# Mutating a nanobody against a PaaI family thioesterase

The target is a PaaI family thioesterase from a Gammaproteobacteria bacterium.

Target sequence: MRDEQRRSLDGLRARAITIPMPQADRDKWAGGFNQLAAMQHFGATLDLADDKLVRVVLPKVEDHHRGGLGTSAVNGAVIAGMFDCALGVAGVMQFPRQRTGTVELSIKLLRPVVGDTLEFYAVAIKSSKAIAFAESELFSGGRLCALATGMVAIASDRDWAAVP

Starting nanobody binder, numbered sequentially along the chain: QVQLVESGGGLVQAGGSLRLSCAASGRIDINGVLGWFRQAPGKERESVAAIYVNTGNTHYADSVKGRFTISRDNSKNTVYLQMNSLKPEDTAVYYCAASDDPLYLEPDDFQYWGQGTQVTVSS

In silico complex, binder last:
């Protein structure tokens, strides 16, 4: 881990609250999450070994992750989708066995992502009864490339999709 | 919805083998899980094995690792549990079950259940 990445992650950790789930249960949950069609489509892997940091890795950037509008950098839609994944997991870990959804996602793209590996780290910084507030950072080649924040909420029983 | 029908249960001597089958009909979610559970008399229903629909990866309870194998024939929409080196403590009603997502593998997390098939392992 490069010095820039380590220092930035130390700061992220300092703001994080603990994932309220033992490591063995987190590992099982991540194992199931990695079976999802969306995760297989991205080529991404979730790692919940740390009791605060959610880690989502794209270990190999492929041609279909890159490009758009005259650039070979990783496409912004890919970055946004993976932030939603990392922040969503950081949020749902605060509400075990409950269905949640991202209700706000804000992204700052700091530099083009041209590396072959993406590492997304996310934490919950505050949790209430029904909402978690999360932060996430994207690294490629040990350099900070993007920042994100998000709000993750428990899905209501009054969800319109559940009304007959 | 999803309908599940088990077969292949029976009486077998300790050390023997049995193969359970579960015919699944209806639409199974790509992110779903197919699994085998069992319930011995006086005990709670417990997870035995699971197979993820999307990837084909598997999960096993510690008590059956190395002895039981779950597999799926996608062309026949059938799930199997190959049970080898059977022990009297494997005696139970075995249930095929299905869930719409892969995140939790406990009985309460599965939405669809078969009627069960009895497996009896004699000493």
């Amino acid at each position: 881990m490069r010095d820039e990445q380590r220092r930035s992650l130390d700061g992220l950790r300092a703001r994080a609250i603990t994932i309220p789930m033992p490591q063995a249960d987190r590992d099982k949950w991540a194992g199931g999450f990695n079976q999802l069609a969306a995760m297989q489509h991205f080529g991404a892997t979730l790692d919940l070994a740390d009791d605060k940091l959610v880690r989502v890795v794209l270990p190999k950037v492929e041609d279909h992750h890159r490009g758009g509008l005259g650039t070979s950098a990783v496409n912004g839609a890919v970055i946004a989708g993976m932030f939603d994944c990392a922040l969503g997991v950081a949020g749902v870990m605060q509400f075990p066995r409950q269905r949640t959804g991202t209700v706000e996602l804000s992204i700052k793209l700091l530099r083009p992502v041209v590396g072959d590996t993406l590492e997304f780290y996310a934490v919950a910084i505050k949790s209430s009864k029904a909402i978690a507030f999360a932060e996430s950072e994207l690294f490629s080649g040990g350099r900070l490339c993007a920042l994100a924040t998000g709000m993750v909420a428990i899905a209501s029983d009054r969800d319109w999709a559940a009304v007959p | 919805q999803v309908q599940l029908v088990e077969s292949g249960g029976g009486l077998v001597q300790a050390g023997g083998s049995l193969r359970l089958s579960c015919a699944a009909s209806g639409r199974i979610d790509i992110n779903g899980v197919l699994g085998w559970f069992r319930q011995a008399p006086g005990k709670e229903r417990e997870s035995v094995a699971a197979i993820y629909v999307n990837t084909g990866n598997t999960h096993y309870a510690d008590s059956v690792k190395g002895r039981f194998t779950i597999s799926r024939d996608n062309s026949k929409n059938t799930v199997y549990l190959q049970m080898n080196s059977l022990k009297p403590e494997d005696t139970a009603v075995y249930y095929c079950a299905a869930s719409d997502d892969p995140l939790y593998l406990e009985p309460d997390d599965f939405q669809y259940w078969g009627q069960g098939t009895q497996v009896t392992v004699s000493s």

Every structure and effect on binding described here comes from computation, not experiment.

## Trial 1: L103M + E106D

In the binder's CDR3, L103 rests on the target's helical W29 and F33, while E106 only grazes target R97. Scoring L103M + E106D suggests better binding, and this design becomes the current lead.

M103 keeps both aromatic contacts and adds target G32, and D106 forms a salt bridge with R97. Flexible methionine may fit the helix more closely, and the shorter acid may hold its charge in a better place. Either could explain the gain.

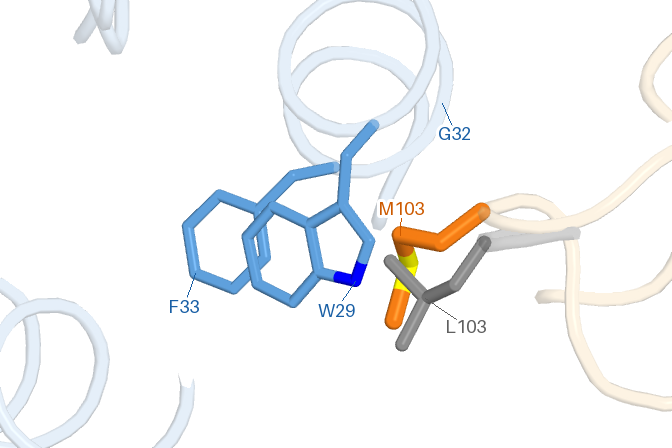
L103M beside target W29, G32 and F33, with the old side chain gray, the new one orange and target residues blue. Dashes in these pictures mark polar contacts in a single prediction; the text counts only contacts that most of the models share.

## Trial 2: N54F + Q111A

The binder's N54, in CDR2, hydrogen-bonds to the backbone of target Q35 and touches target A37. Q111, in CDR3, has no stable contact. If N54F + Q111A is made, the binder is predicted to bind better, so both mutations join the current lead.

F54 gives up the hydrogen bond but lies against target A37 and Q40, while A111 makes no lasting contact. The ring's added nonpolar surface is the likelier cause, though it is not tested alone.

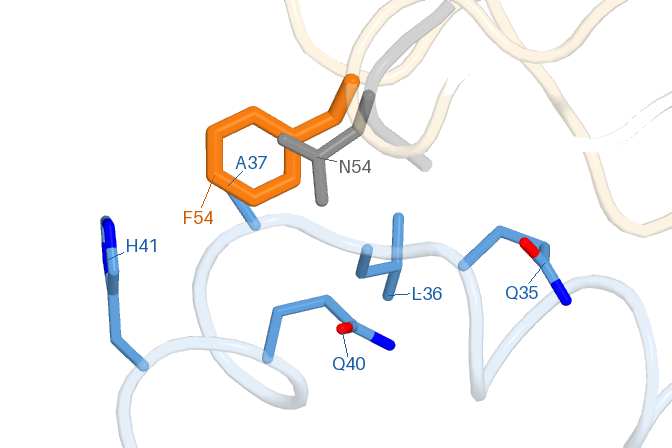
N54F near target Q35, A37 and Q40.

## Trial 3: I30S + N31D

In CDR1, the binder's I30 brushes target A37, while N31 sits against target L36 and hydrogen-bonds to the A37 backbone. Note: I30S + N31D is expected to leave the complex about as stable, and the current lead stays.

S30 loses the faint contact, but D31 keeps both interactions. Aspartate resembles asparagine in shape and can also accept a hydrogen bond, which probably explains the tolerance.

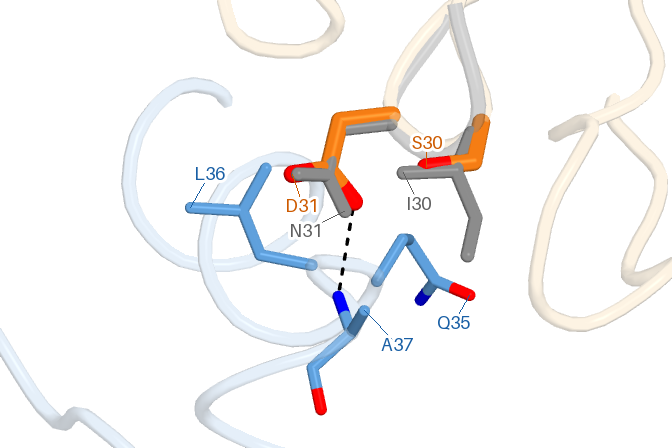
I30S + N31D near target Q35, L36 and A37.

## Trial 4: N31D + D101N

The change at binder N31, which meets target L36 and A37, is now paired with one at D101, a CDR3 residue without a steady partner. N31D + D101N is expected to leave affinity roughly intact, and neither mutation is kept.

D31 again preserves the contacts, and N101 gains none. Position 31 appears to accept either an amide or an acid of this size.

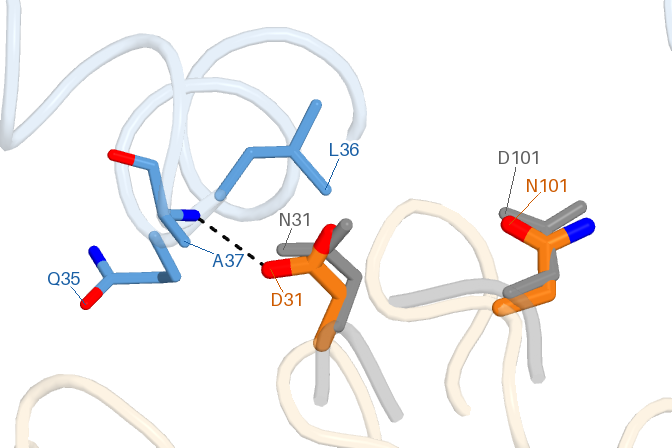
N31D + D101N, with target Q35, L36 and A37.

## Trial 5: F54S + Y104W

The binder's F54 covers target A37 and Q40. Its Y104, in CDR3, nestles against target W29 and R97, hydrogen-bonding to W29 and the R97 backbone. Scoring F54S + Y104W suggests poorer binding, so the current lead stands.

S54 trades the ring's packing for a hydrogen bond to the target's Q35 backbone. W104 spreads across target M21, D25, K28, W29 and R97 but makes neither of tyrosine's hydrogen bonds, and binder M103 picks up target L36. The wider contact apparently cannot repay the losses at the two positions.

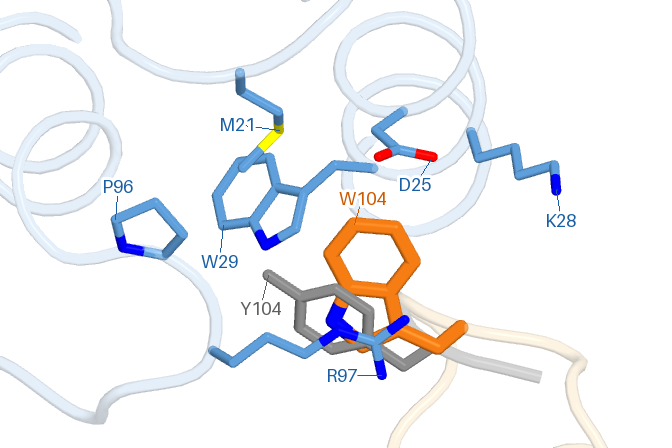
Y104W among target M21, D25, K28, W29 and R97.

## Trial 6: I30L + N31W

Binder I30 lies at the edge of target A37, next to N31 and its hold on target L36 and the A37 backbone. With I30L + N31W, the binder is predicted to bind far worse, and the pair is dropped.

Neither new residue keeps a stable contact. The binder shifts, and its Y104 loses both hydrogen bonds. Tryptophan is probably too bulky for a site that suits asparagine or aspartate.

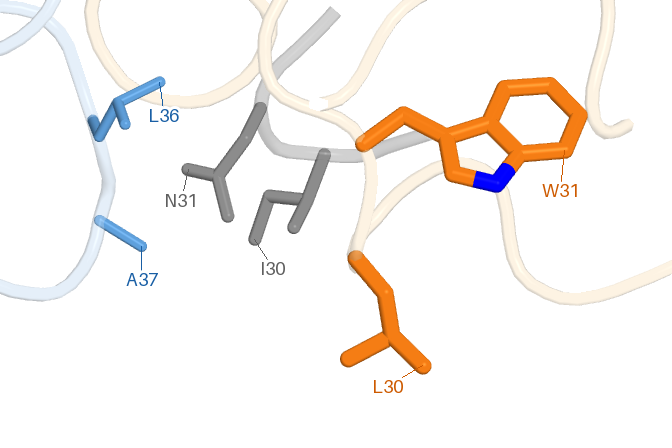
I30L + N31W near target L36 and A37.

## Trial 7: Y52L + N57S

Both CDR2 residues meet target Q35, binder Y52 by packing and N57 through a hydrogen bond. Y52L + N57S is expected to weaken the complex greatly, so the current lead remains.

L52 still touches Q35, but S57 hardly reaches it, and binder M103 adds target L36. Serine may be too short to make the hydrogen bond, and leucine may be a poor substitute for a flat ring.

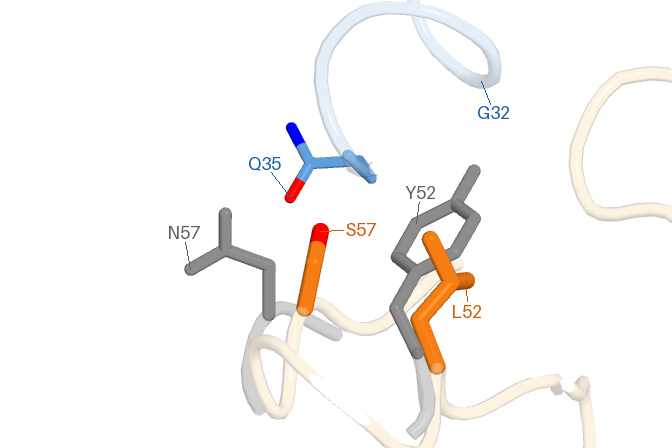
Y52L + N57S beside target G32 and Q35.

## Trial 8: N31G + T55G

Binder N31 engages target L36 and A37. T55, in CDR2, hydrogen-bonds to target Q35 and packs against Q35 and Q40. N31G + T55G is expected to lower affinity sharply and is not adopted.

The model cannot place this binder reliably, so its contacts are unknown. Two glycines remove hydrogen-bonding side chains and probably loosen both loops.

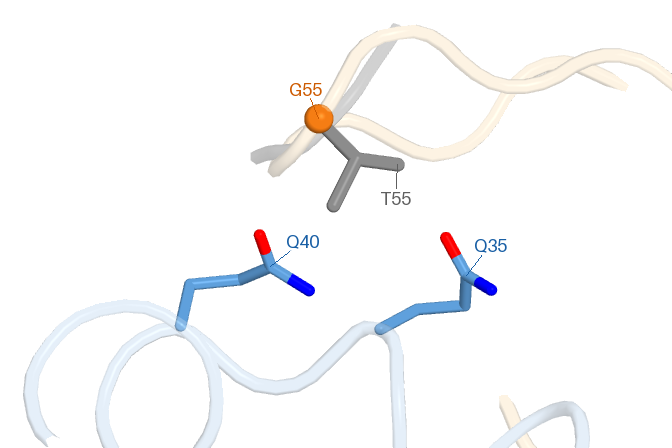
T55G near target Q35 and Q40, with the variant overlaid on the earlier design's pose.

## Trial 9: F54Y + P102E

The binder's F54 lies on target A37 and Q40, and its CDR3 residue P102 sits against target G32 and L36. Scoring F54Y + P102E suggests much poorer binding, leaving the current lead in place.

Y54 keeps the ring's contacts and binder M103 gains target L36, but E102 has no steady partner. Losing proline is the likelier problem: its compact, rigid ring suits this nonpolar patch better than a flexible acid would.

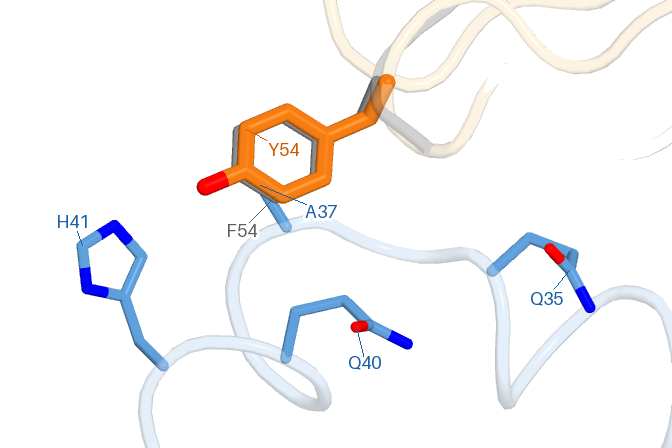
F54Y near target Q35, A37, Q40 and H41.

## Trial 10: F54N + Y104W

This pair restores the starting residue at binder position 54, over target A37 and Q40, and replaces Y104, the partner of target W29 and R97. If F54N + Y104W is made, predicted binding is far worse, and the current lead holds.

N54 regains its bond to the target's Q35 backbone but loses Q40. W104 again spreads out without hydrogen bonds, and binder M103 reaches target L36. Both tryptophan variants fare poorly, which hints that tyrosine's hydroxyl matters, although both also lack F54.

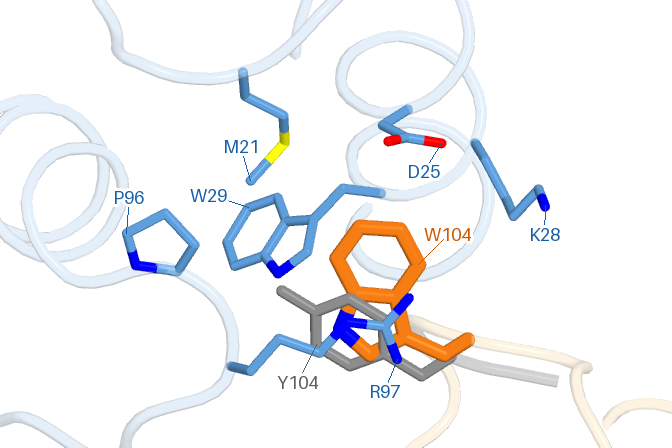
Y104W with target M21, D25, K28, W29 and R97.

## Trial 11: Y52T + M103Y

Binder Y52 leans on target Q35, and M103 lies across target W29, G32 and F33. Y52T + M103Y is expected to weaken the complex substantially and is set aside.

T52 still touches Q35, binder N57 now packs there too, and Y103 adds target L36. However, binder Y104 loses its hydrogen bond to W29. The larger residue at 103 may displace its neighbour, while threonine offers less surface at 52.

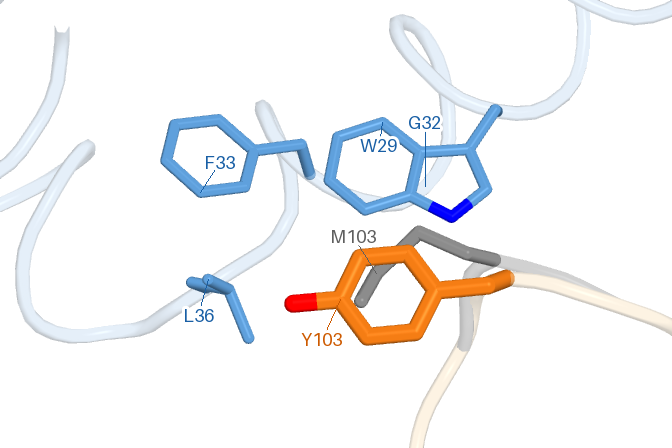
M103Y against target W29, G32, F33 and L36.

## Trial 12: D101N + D109N

In CDR3, binder D101 has no lasting contact, while D109 forms a salt bridge with target R97. D101N + D109N is expected to raise affinity, and this design becomes the current lead.

N101 remains without a partner and N109 only skims R97, so the contacts do not explain the gain. Perhaps removing two charges eases repulsion within an acidic loop, while binder D106 still pairs with R97. D101N brought no gain alongside N31D, which points tentatively to D109N.

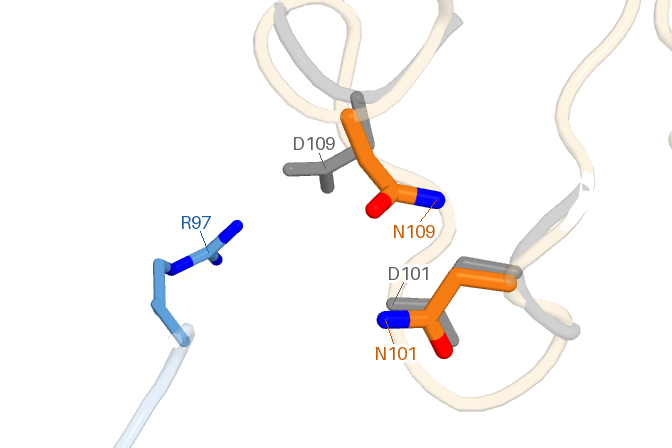
D101N + D109N, with target R97.

## Trial 13: P102S + M103K

Together, binder P102 and M103 cover target W29, G32, F33 and L36. Scoring P102S + M103K suggests far poorer binding, and the current lead is retained.

No dependable binding arrangement emerges. Serine probably relaxes the loop, and lysine would bring a charge onto a nonpolar surface, where shedding its water is costly.

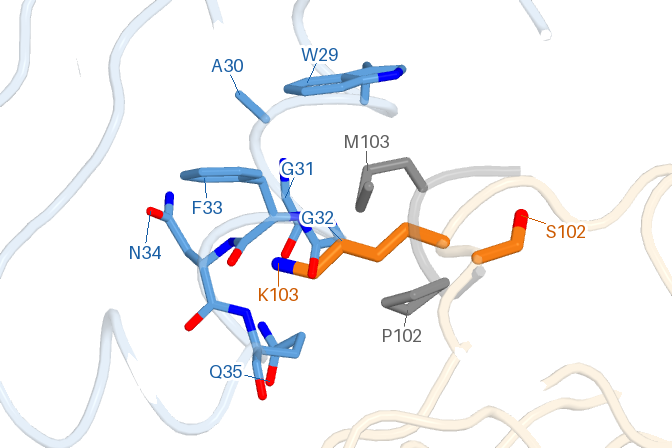
P102S + M103K near target W29, G32 and F33, with the variant overlaid on the earlier design's pose.

## Trial 14: N31T + T55S

Binder N31 contacts target L36 and the A37 backbone, while T55 meets target Q35 and Q40. With N31T + T55S, the binder is predicted to bind much worse, so neither is carried forward.

T31 loses its contacts, and S55 keeps the Q35 hydrogen bond without the packing. Binder Y52 slips off target G32 and F54 off Q40, although D100 gains a salt bridge with target R99 and M103 touches L36. Asparagine's reach and threonine's methyl group may both help seat the binder.

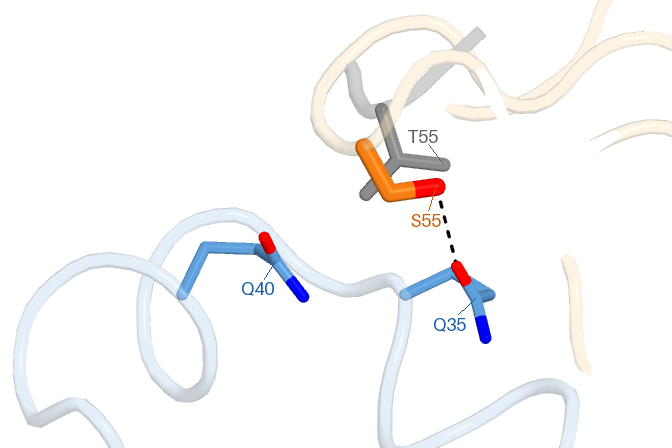
T55S beside target Q35 and Q40.

## Trial 15: D29S + D106E

The binder's D29, in CDR1, has no stable contact, and D106 pairs with target R97. D29S + D106E is expected to weaken the complex, and the current lead stays.

S29 finds no partner, E106 keeps the salt bridge, and binder I30 settles against target A37. These contacts leave the decline unexplained. A preference for the shorter acid would agree with trial 1, but neither trial isolates it.

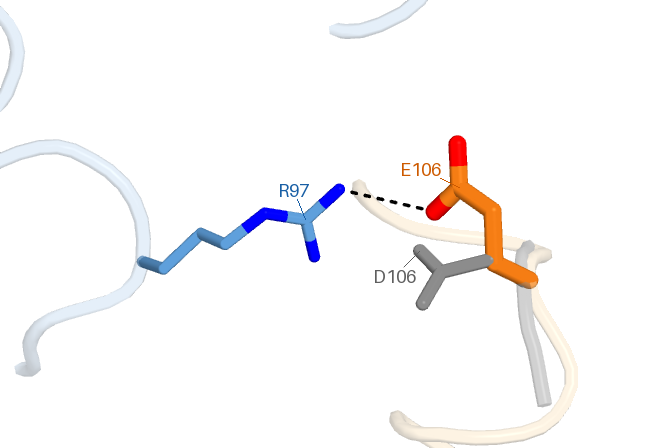
D106E beside target R97.

## Trial 16: Y52N + T55E

Binder Y52 rests on target G32 and Q35, and T55 hydrogen-bonds to Q35 while packing against it and Q40. Y52N + T55E is expected to reduce affinity steeply and is not kept.

The binder's position becomes uncertain. Losing the ring and putting a long acid in threonine's place plausibly disrupts the fit around Q35.

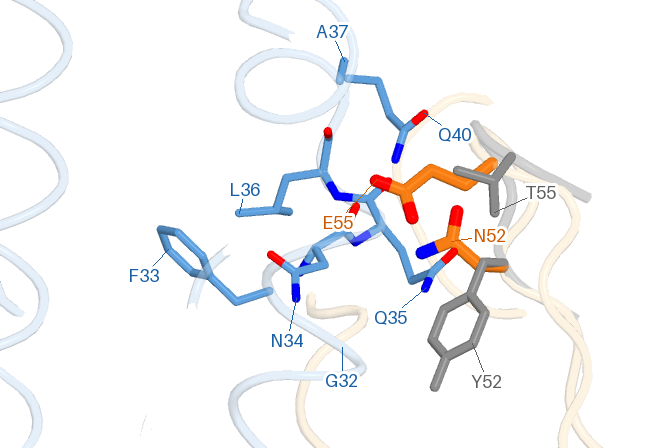
Y52N + T55E near target G32, Q35 and Q40, with the variant overlaid on the earlier design's pose.

## Trial 17: Y52W + P102R

Binder Y52 and P102 both touch target G32, with Y52 also on Q35 and P102 on L36. Scoring Y52W + P102R suggests much poorer binding, so the current lead is unchanged.

W52 keeps tyrosine's contacts, but R102 loses proline's and approaches the positively charged target R99. Lost packing and charge repulsion probably outweigh a new salt bridge between binder D100 and R99.

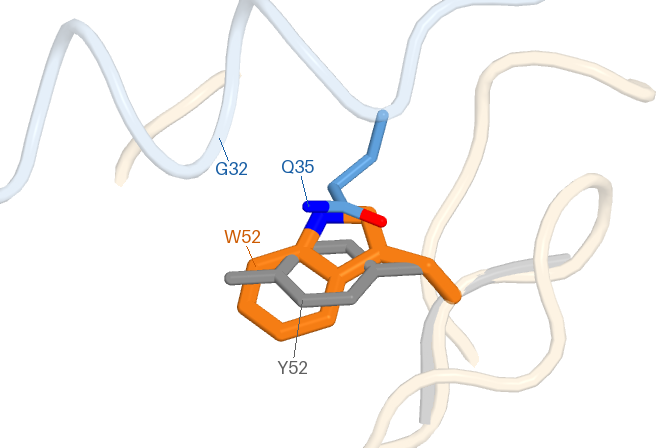
Y52W beside target G32 and Q35.

## The final design

The best design overall comes from trial 12 and carries N54F + D101N + L103M + E106D + D109N + Q111A. It is predicted to bind far better than the starting nanobody, with a confidently modelled interface.

Final sequence: QVQLVESGGGLVQAGGSLRLSCAASGRIDINGVLGWFRQAPGKERESVAAIYVFTGNTHYADSVKGRFTISRDNSKNTVYLQMNSLKPEDTAVYYCAASDNPMYLDPDNFAYWGQGTQVTVSS

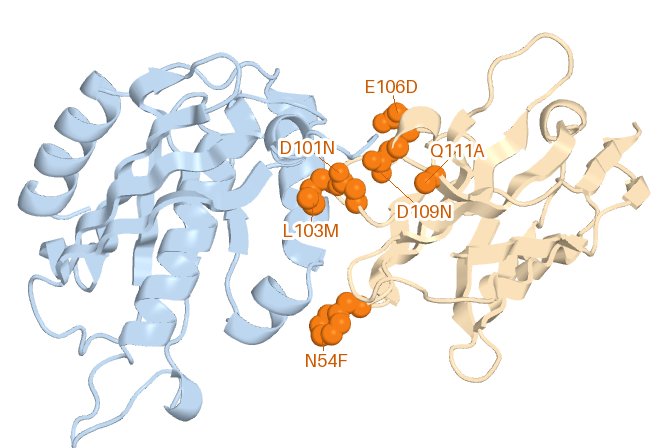
The final complex, with the target pale blue, the binder pale orange and side chains that differ from the start as orange spheres.

## What this target wants from a binder

Because mutations come in pairs, preferences at single positions are inferences. In the binder's CDR3, the predictions favor compact proline at 102 and flexible, nonpolar methionine at 103, covering target W29, G32, F33 and L36. They favor tyrosine at 104, hydrogen-bonded to target W29 and the R97 backbone, and aspartate at 106 to pair with R97. A second acid at 109 appears unnecessary.

In CDR2, they favor Y52, T55 and N57 around target Q35, supplying a ring and hydrogen bonds, with phenylalanine at 54 over target A37 and Q40. In CDR1, position 31 suits asparagine or aspartate, small enough to fit beside target L36 while bonding to the A37 backbone.

The predictions argue against charges at binder positions 102 and 103, tryptophan at 31 or 104, and shrinking the side chains around target Q35. Broader contact seems a poor trade when it costs well-placed hydrogen bonds.